The target was a DNA-binding response regulator from Chloroflexota.

Target sequence: MTPALNVVIVDDEPTLAVVMRMLILQEWPHAEVSLFTSPDDLQTGLLEVPAESVVLMDRRLGGMDSYSAIAELLGSRPDLRVVMLSASLGPEEVASARAAGAVAAYEKPGGINAWHQLFAAVMSSAVDA

Starting minibinder sequence: MKLTEKEKKEKLAEMLKQLKKNVDDMYLEELRRNGKLSKKWKEIFDKAAKKMKKMFIEYLEEQ

Modelled complex:
């Protein structure tokens, strides 16, 4: 029996966060997906976040870039795997995300196929390598 | 085009059936977790489902 896939979404746009959860569960119906809408919301629920969860962190949270939030999270929970998502992504944003400790950064796509490919990349062992 | 109009309709119906199940599960999970389904979260789930339906339609139009 394969261990449950644990995904955490941190995004202050709750409608999109629910869309992402629905898309994930459509392809991985046994995944556990948690939603947090702010850094404070995540901090409050952090003890309930399973070990080695994949965290999909929006670049903008509360009107600020999330780089310091990513670094702070990994400082307290180095077991988590953080992937940054952004509406607009260039090389500088990728570099900043990696410097903060994210294992990857992706631009938020607009279509179902592109979302599926993004989530497949996030879930696969290729992201681990 | 790889898909006929009939095949697109059949795929859409299947995708919407799965979407309804996912939405119903989210309603039940919220009720279980908080003892009631808040109006705010119900509206968020409904908006998300509407957005998902639009994405399914646009995807199939490209097939």
């Amino acid at each position: 029996m394969t261990p449950a896939l644990n995904v955490v979404i941190v995004d202050d746009e709750p409608t999109l966060a629910v869309v992402m959860r629905m898309l994930i569960l459509q392809e991985w119906p046994h995944a556990e997906v948690s939603l947090f809408t702010s850094p404070d919301d995540l901090q409050t629920g952090l003890l309930e976040v399973p070990a080695e969860s994949v965290v999909l962190m929006d670049r903008r949270l509360g009107g600020m870039d999330s780089y310091s939030a990513i670094a702070e999270l990994l400082g307290s929970r180095p077991d988590l795997r953080v992937v940054m998502l952004s509406a607009s992504l260039g090389p500088e944003e990728v570099a900043s995300a990696r410097a903060a400790g994210a294992v990857a950064a992706y631009e938020k796509p607009g279509g179902i196929n592109a979302w599926h490919q993004l989530f497949a990349a996030v879930m696969s062992s290729a992201v681990d390598a | 085009m790889k898909l006929t109009e009939k095949e697109k309709k059949e795929k859409l119906a299947e995708m919407l059936k799965q979407l309804k199940k996912n939405v119903d599960d989210m309603y039940l999970e919220e009720l279980r977790r908080n003892g009631k389904l808040s109006k705010k979260w119900k509206e968020i789930f409904d908006k998300a489902a509407k957005k998902m339906k639009k994405m399914f339609i646009e995807y199939l139009e490209e097939q």

All structures and binding effects described here were predicted by computation, and none was measured.

The first step made M26F/E29P/F45Y/K47R in the binder, and judged against the starting sequence, its predicted hold on the target was looser. In the first helix, M26 had rested against the target's V18, R21 and M22, and E29 had formed a salt bridge with the target's R21. In the second helix, F45 had covered the target's V18. None of their replacements kept a lasting contact, and a new hydrogen bond from R47 to the target's T15 apparently could not compensate. Proline also tends to disrupt helices, but no single mutation could be blamed. The start remained the parent sequence, on which the next step was built.

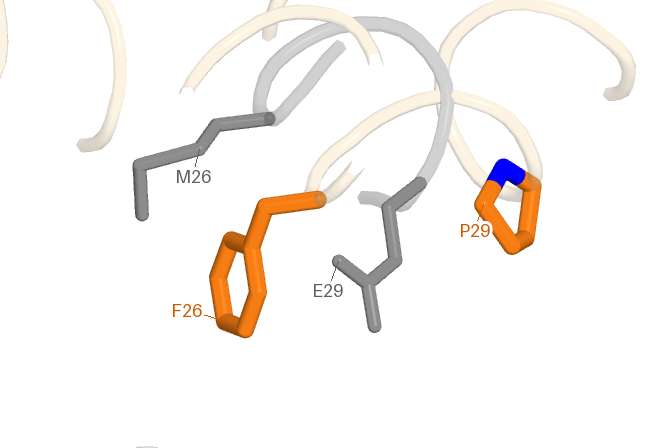
M26F and E29P with the old binder overlaid on the new pose, old side chains in gray and new in orange; target residues, blue in these close-ups, are too distant to appear. The close-ups each come from a single predicted structure, whose polar contacts are dashed; a bond that most other predictions lack is treated as absent in the text.

Where F56R was made, predicted affinity fell sharply. F56, in the second helix, had lain against the target's I112, and the variant could not be placed reliably on the target. A charged group is costly to bury beside a hydrocarbon side chain, which probably explained the loss. The mutation was dropped.

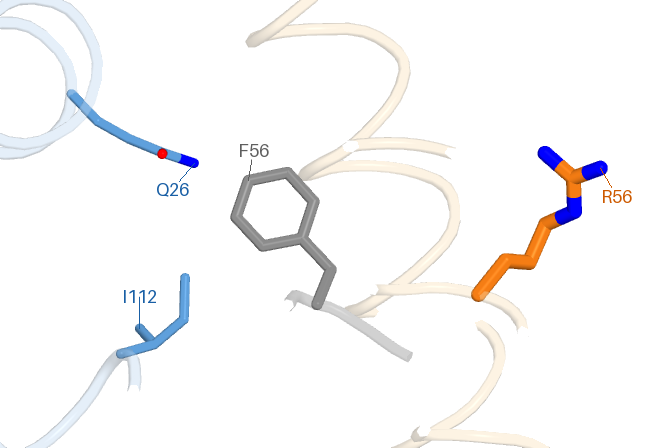
F56R overlaid on the earlier pose, with the target's Q26 and I112.

Given L31I, the binder was predicted to bind better. Neither leucine nor isoleucine at this first-helix position made lasting contact with the target, so the contacts did not explain the gain. This variant became the parent sequence.

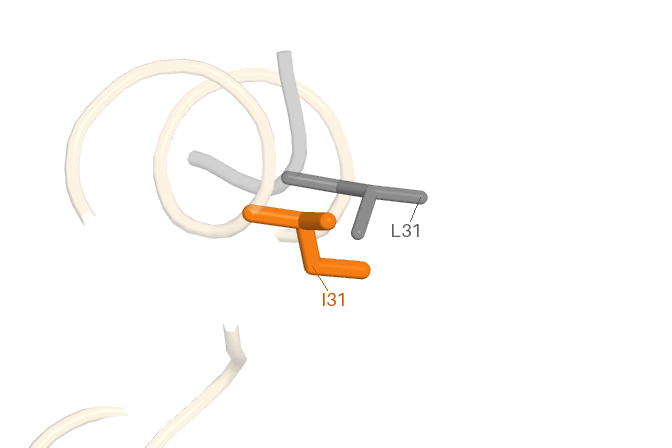
L31I, with no target residue near enough to draw.

The next step introduced E29L/I44M/K47I/A48H, which lowered predicted affinity greatly and left no dependable model of the complex. E29 had paired with the target's R21, while I44 and K47 had met its P14 and T15. A48 had fitted against the target's V18 and M22, where a bulky, polar histidine may have lacked room, although the other mutations could also have been responsible. The parent sequence was kept.

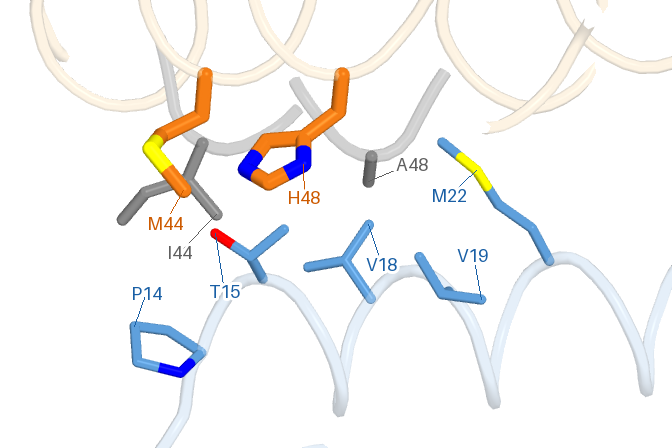
I44M and A48H overlaid on the earlier pose, with the target's P14, T15, V18, V19 and M22.

For the M26E/K51S/M55F/Y59K variant, the computed strength of binding shrank drastically, and its position on the target became uncertain. Charges replaced M26, beside the target's V18, R21 and M22, and Y59, beside its I112 and N113. Serine shortened the side chain that had reached the target's T15 and V19, and a rigid ring replaced M55 against its L23, G111 and I112. Together these probably spoiled a largely nonpolar fit, and the set was discarded.

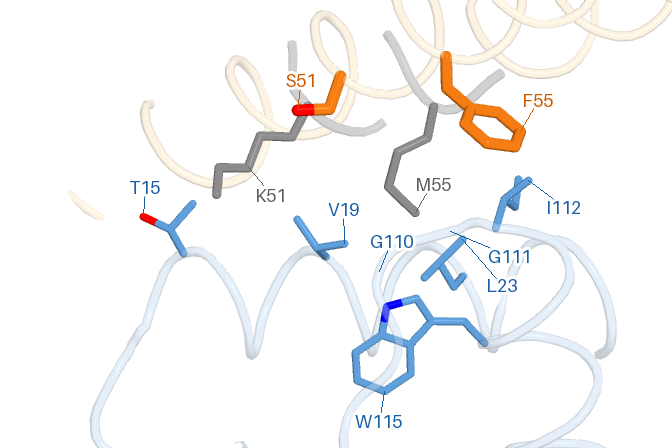
M55F and K51S overlaid on the earlier pose, with target residues including T15, V19, L23 and I112.

In predicted binding, the M15K/N22E/F45L/A48L variant was severely impaired, with no trustworthy bound arrangement. The binder's M15 had only grazed the target's Q26, and its N22 had made no lasting contact. F45 and A48, however, had both sat against the target's V18, with A48 also meeting its M22. Leucine kept both sites nonpolar, so a mismatch of size or shape was one possible cause. None of these mutations was retained.

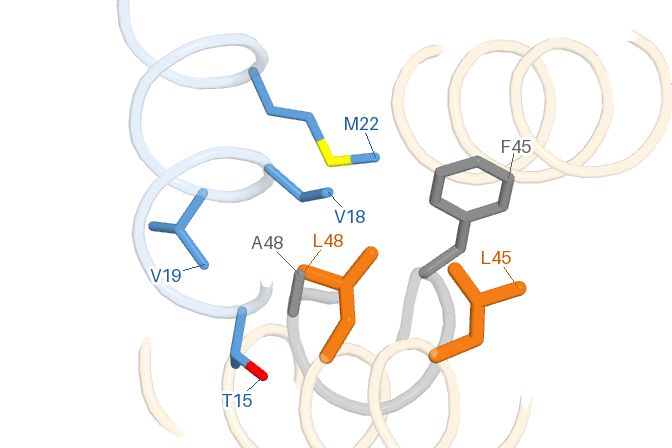
A48L and F45L, with the target's T15, V18, V19 and M22.

Judged against the parent sequence, the M15Q/A49S/K51E/M52Q variant had a far looser predicted hold and no reliable placement. The binder's M15 and A49 had only brushed the target, whereas K51 had lain along its T15 and V19, and M52 against its M22 and L23. Putting an amide and an acid against this mostly hydrophobic surface plausibly cost much, though the effects were not separated. The parent sequence stayed.

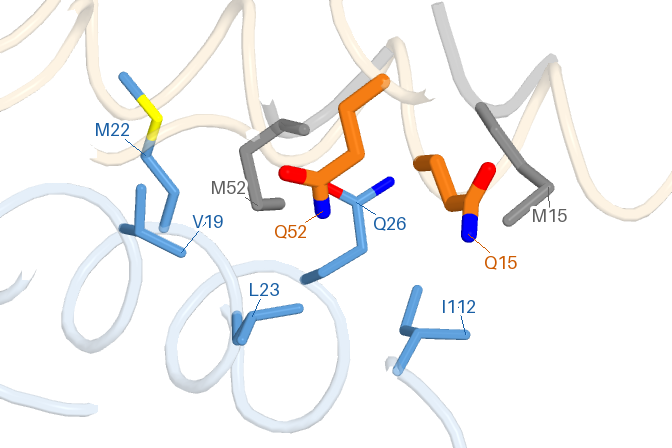
M52Q and M15Q overlaid on the earlier pose, with the target's V19, M22, L23, Q26 and I112.

With W41F/K42R/M52L/F56Y, modelled affinity slipped. F41 lost the tryptophan's contact with the target's P14, while position 42 stayed clear of the target. L52 still met the target's M22 and L23, and Y56 kept its contact with I112 while hydrogen bonding to the target's Q26. The binder's V23 also gained contact with the target's M22. The contacts gave no clear cause for the decline, but an added hydrogen bond evidently did not guarantee a gain. The variant was set aside.

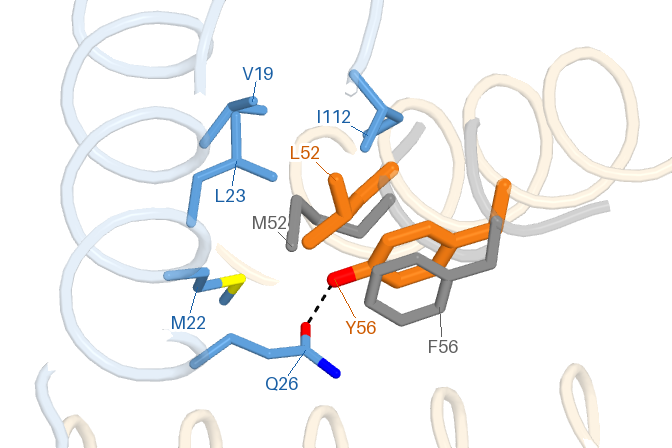
M52L and F56Y, with the target's V19, M22, L23, Q26 and I112.

Given R33K/K51M, the binder was expected to bind about as before. Position 33 had no lasting target contact with either residue, and M51 lay against the target's T15 and V19 just as lysine had. This suggested that the lysine had served through its hydrocarbon stem more than its charge. The parent sequence did not change.

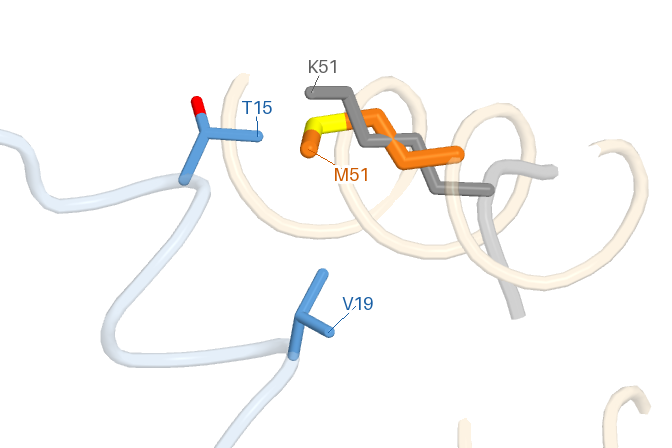
K51M, with the target's T15 and V19.

The mutation I44V left predicted affinity essentially unchanged. Valine is one carbon smaller than isoleucine but likewise branches at the beta carbon, and it preserved the contact with the target's P14. The extra carbon seemed dispensable, but the parent sequence kept I44.

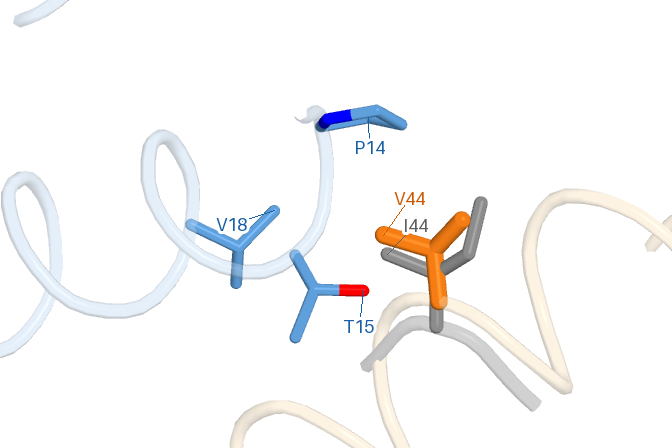
I44V, with the target's P14, T15 and V18.

For the A49G/K51M variant, the computed strength of binding persisted at about the same level. Glycine, like alanine, only skimmed the target's M22. M51 held on to the target's V19 but not T15, hinting that the latter contact mattered little. Neither mutation was adopted at this step.

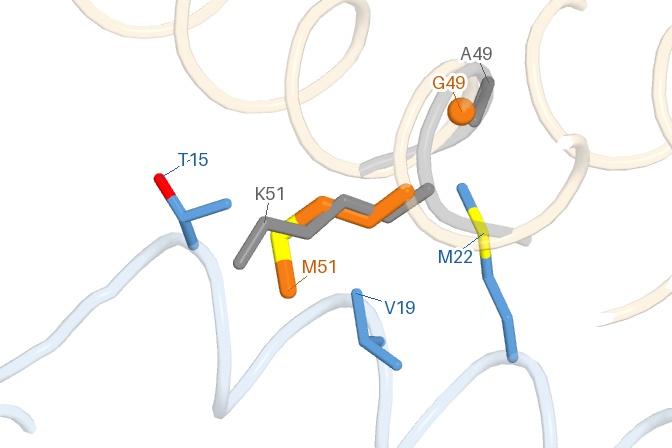
K51M and A49G, with the target's T15, V19 and M22.

The N22D/L28A variant was about unchanged in predicted binding. Neither first-helix position had made lasting contact with the target, and afterwards D22 merely grazed its Q26. The binder's M26 lost contact with the target's R21 at no apparent cost. The parent sequence again stayed.

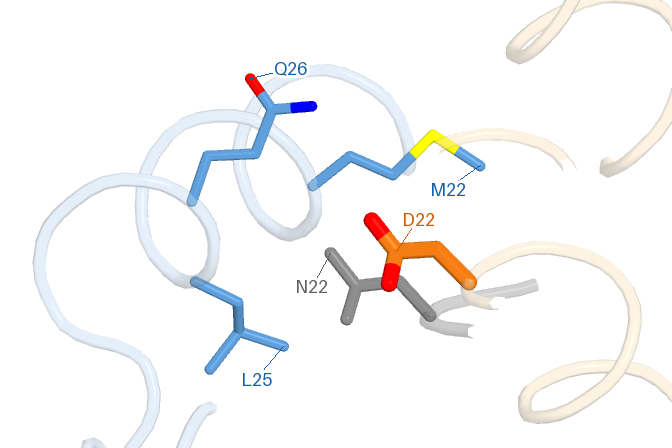
N22D, with the target's M22, L25 and Q26.

Judged against the parent sequence, the E29I variant's modelled hold was looser. Glutamate had formed a salt bridge with the target's R21, which isoleucine could only brush. Because this mutation came alone, it gave direct support for the value of an opposite charge here, and it agreed with the earlier sets that had replaced E29. The glutamate was kept.

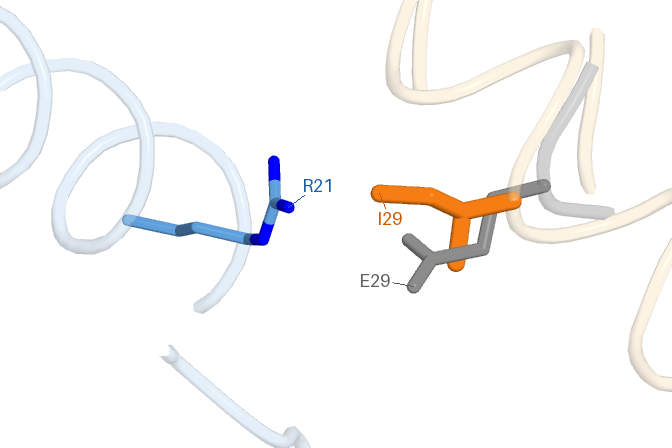
E29I, with the target's R21.

Where I44L was made, predicted affinity slipped. Leucine reached the target's T15 and V18 as well as P14, but the binder's L19 lost contact with the target's M22, and W41 with its P14. Since valine had been tolerated, moving the branch farther from the backbone may have shifted how the binder sat. Broader contact at one residue did not mean a better interface, and I44 remained.

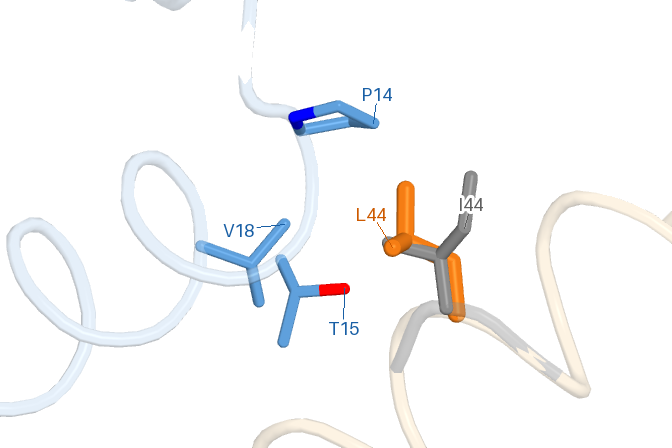
I44L, with the target's P14, T15 and V18.

Given A49G/F56I, the binder was predicted to bind better. G49 still only skimmed the target's M22, while I56 kept the contact with I112 and gave up the one with the target's Q26. The binder's M26 and K47 also lost their contacts with the target's R21 and T15, respectively. A49G had appeared earlier in a neutral pair, so a compact aliphatic fit at position 56 was the likelier explanation, though F56I was never tried alone. Both mutations entered the parent sequence.

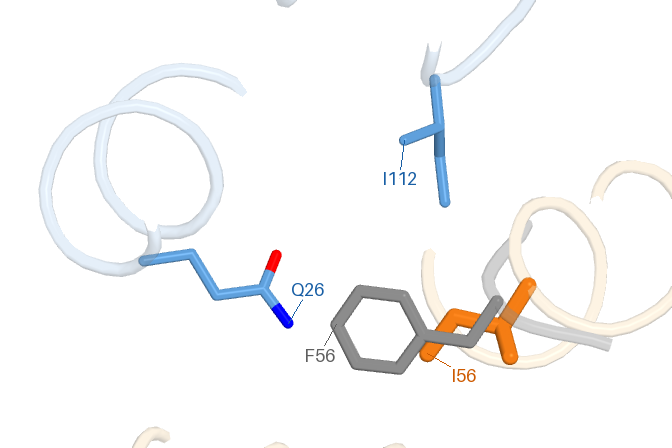
F56I, with the target's Q26 and I112.

On this new parent sequence, M55F lowered predicted affinity. Methionine had fitted against the target's V19, G111 and I112. Phenylalanine kept V19 and I112 and exchanged the target's G111 for G110, but the neighboring binder residue I56 lost its contact with I112. The rigid ring probably adapted less well than a flexible chain beside the target's glycine loop. M55 was retained.

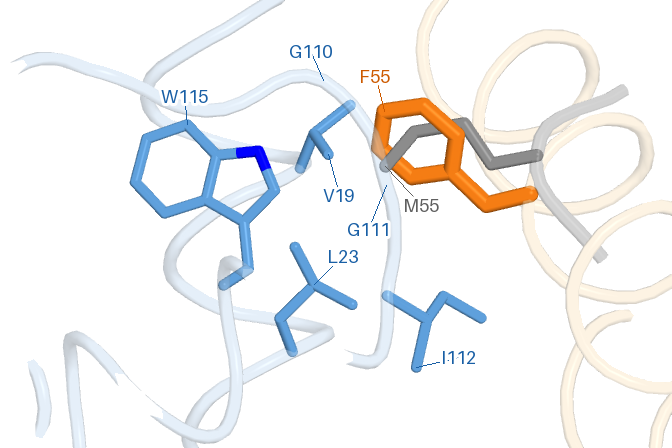
M55F, with the target's V19, L23, G110, G111, I112 and W115.

For the R33K/W41I/K50E/K51M variant, the computed strength of binding grew. M51 took over the lysine's contact with the target's V19, I41 gave up the tryptophan's faint contacts with its P14 and V18, and positions 33 and 50 stayed clear of it. The contacts did not account for the gain. R33K/K51M had been neutral on an earlier parent sequence, which hinted at W41I or K50E without establishing either. The whole set was carried forward.

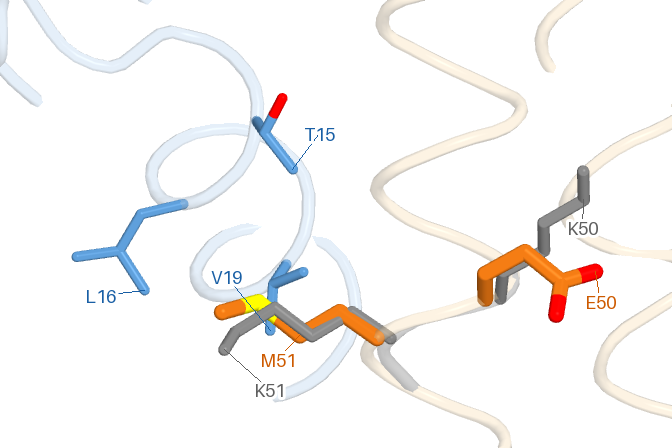
K51M and K50E, with the target's T15, L16 and V19.

In predicted binding, the V23I/F45Y/M52L/I56F variant was heavily impaired. Y45 lost the phenylalanine's contact with the target's V18, as it had in the first step. L52 kept the target's M22 but lost V19 and L23, and F56 only grazed its I112. The binder's I23, whose predecessor had brushed the target's M22, now met V18, and the binder's N22 and I44 gained contacts with M22 and V18, respectively. These gains apparently could not offset the poorer fit along the second helix, and the variant was rejected.

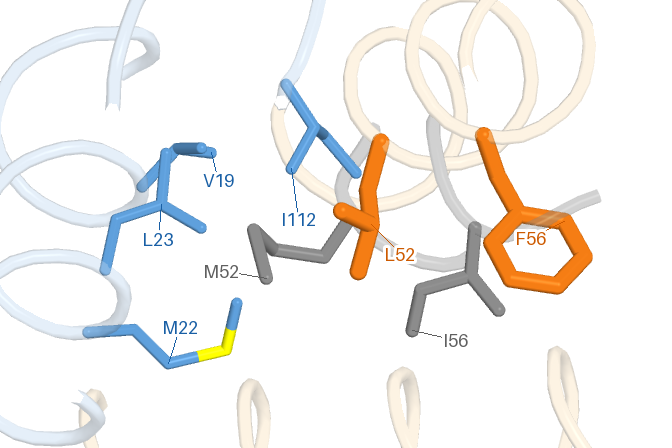
M52L and I56F, with the target's V19, M22, L23 and I112.

The best design overall therefore carried L31I/R33K/W41I/A49G/K50E/K51M/F56I. It was predicted to bind far better than the start, and its interface was modelled with confidence.

Final sequence: MKLTEKEKKEKLAEMLKQLKKNVDDMYLEEIRKNGKLSKKIKEIFDKAGEMMKKMIIEYLEEQ

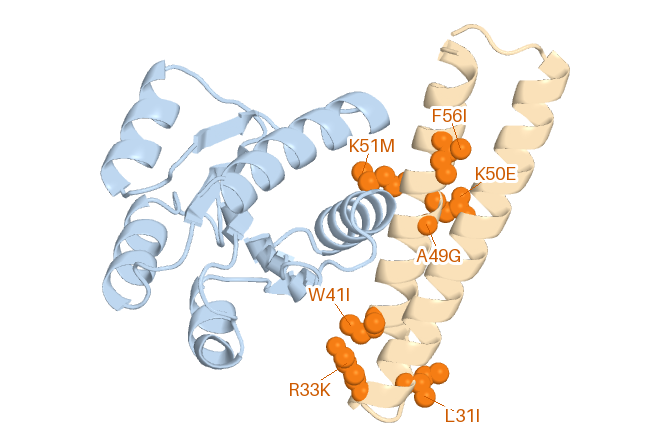
The final complex, with the target in pale blue, the binder in pale orange and side chains that differ from the start as orange spheres.

For this target, the predictions favored a mostly nonpolar face on the binder's second helix, supported by M26 of the first helix against the target's V18 and M22. At one end, they favored a beta-branched isoleucine or valine at position 44 against the target's P14, with F45 and a small A48 over its V18. In the middle, methionine or lysine at 51 suited the target's V19, and M52 spanned its V19, M22 and L23. At the other end, a flexible M55, a compact I56 and Y59 gathered around the target's I112. The cases for M26, F45, A48, M52, I56 and Y59 rested on contacts and grouped mutations, so they were less certain.

The predictions also favored keeping glutamate at 29, although its salt bridge with the target's R21 was not among the final model's contacts. They argued most directly against arginine at 56, leucine at 44, phenylalanine at 55 and isoleucine at 29, and more tentatively against polar residues on the hydrophobic face or extra bulk at 48. Overall, well-fitting shapes fared better than added contacts or hydrogen bonds, and some predicted gains arose without any new contact at the mutated positions.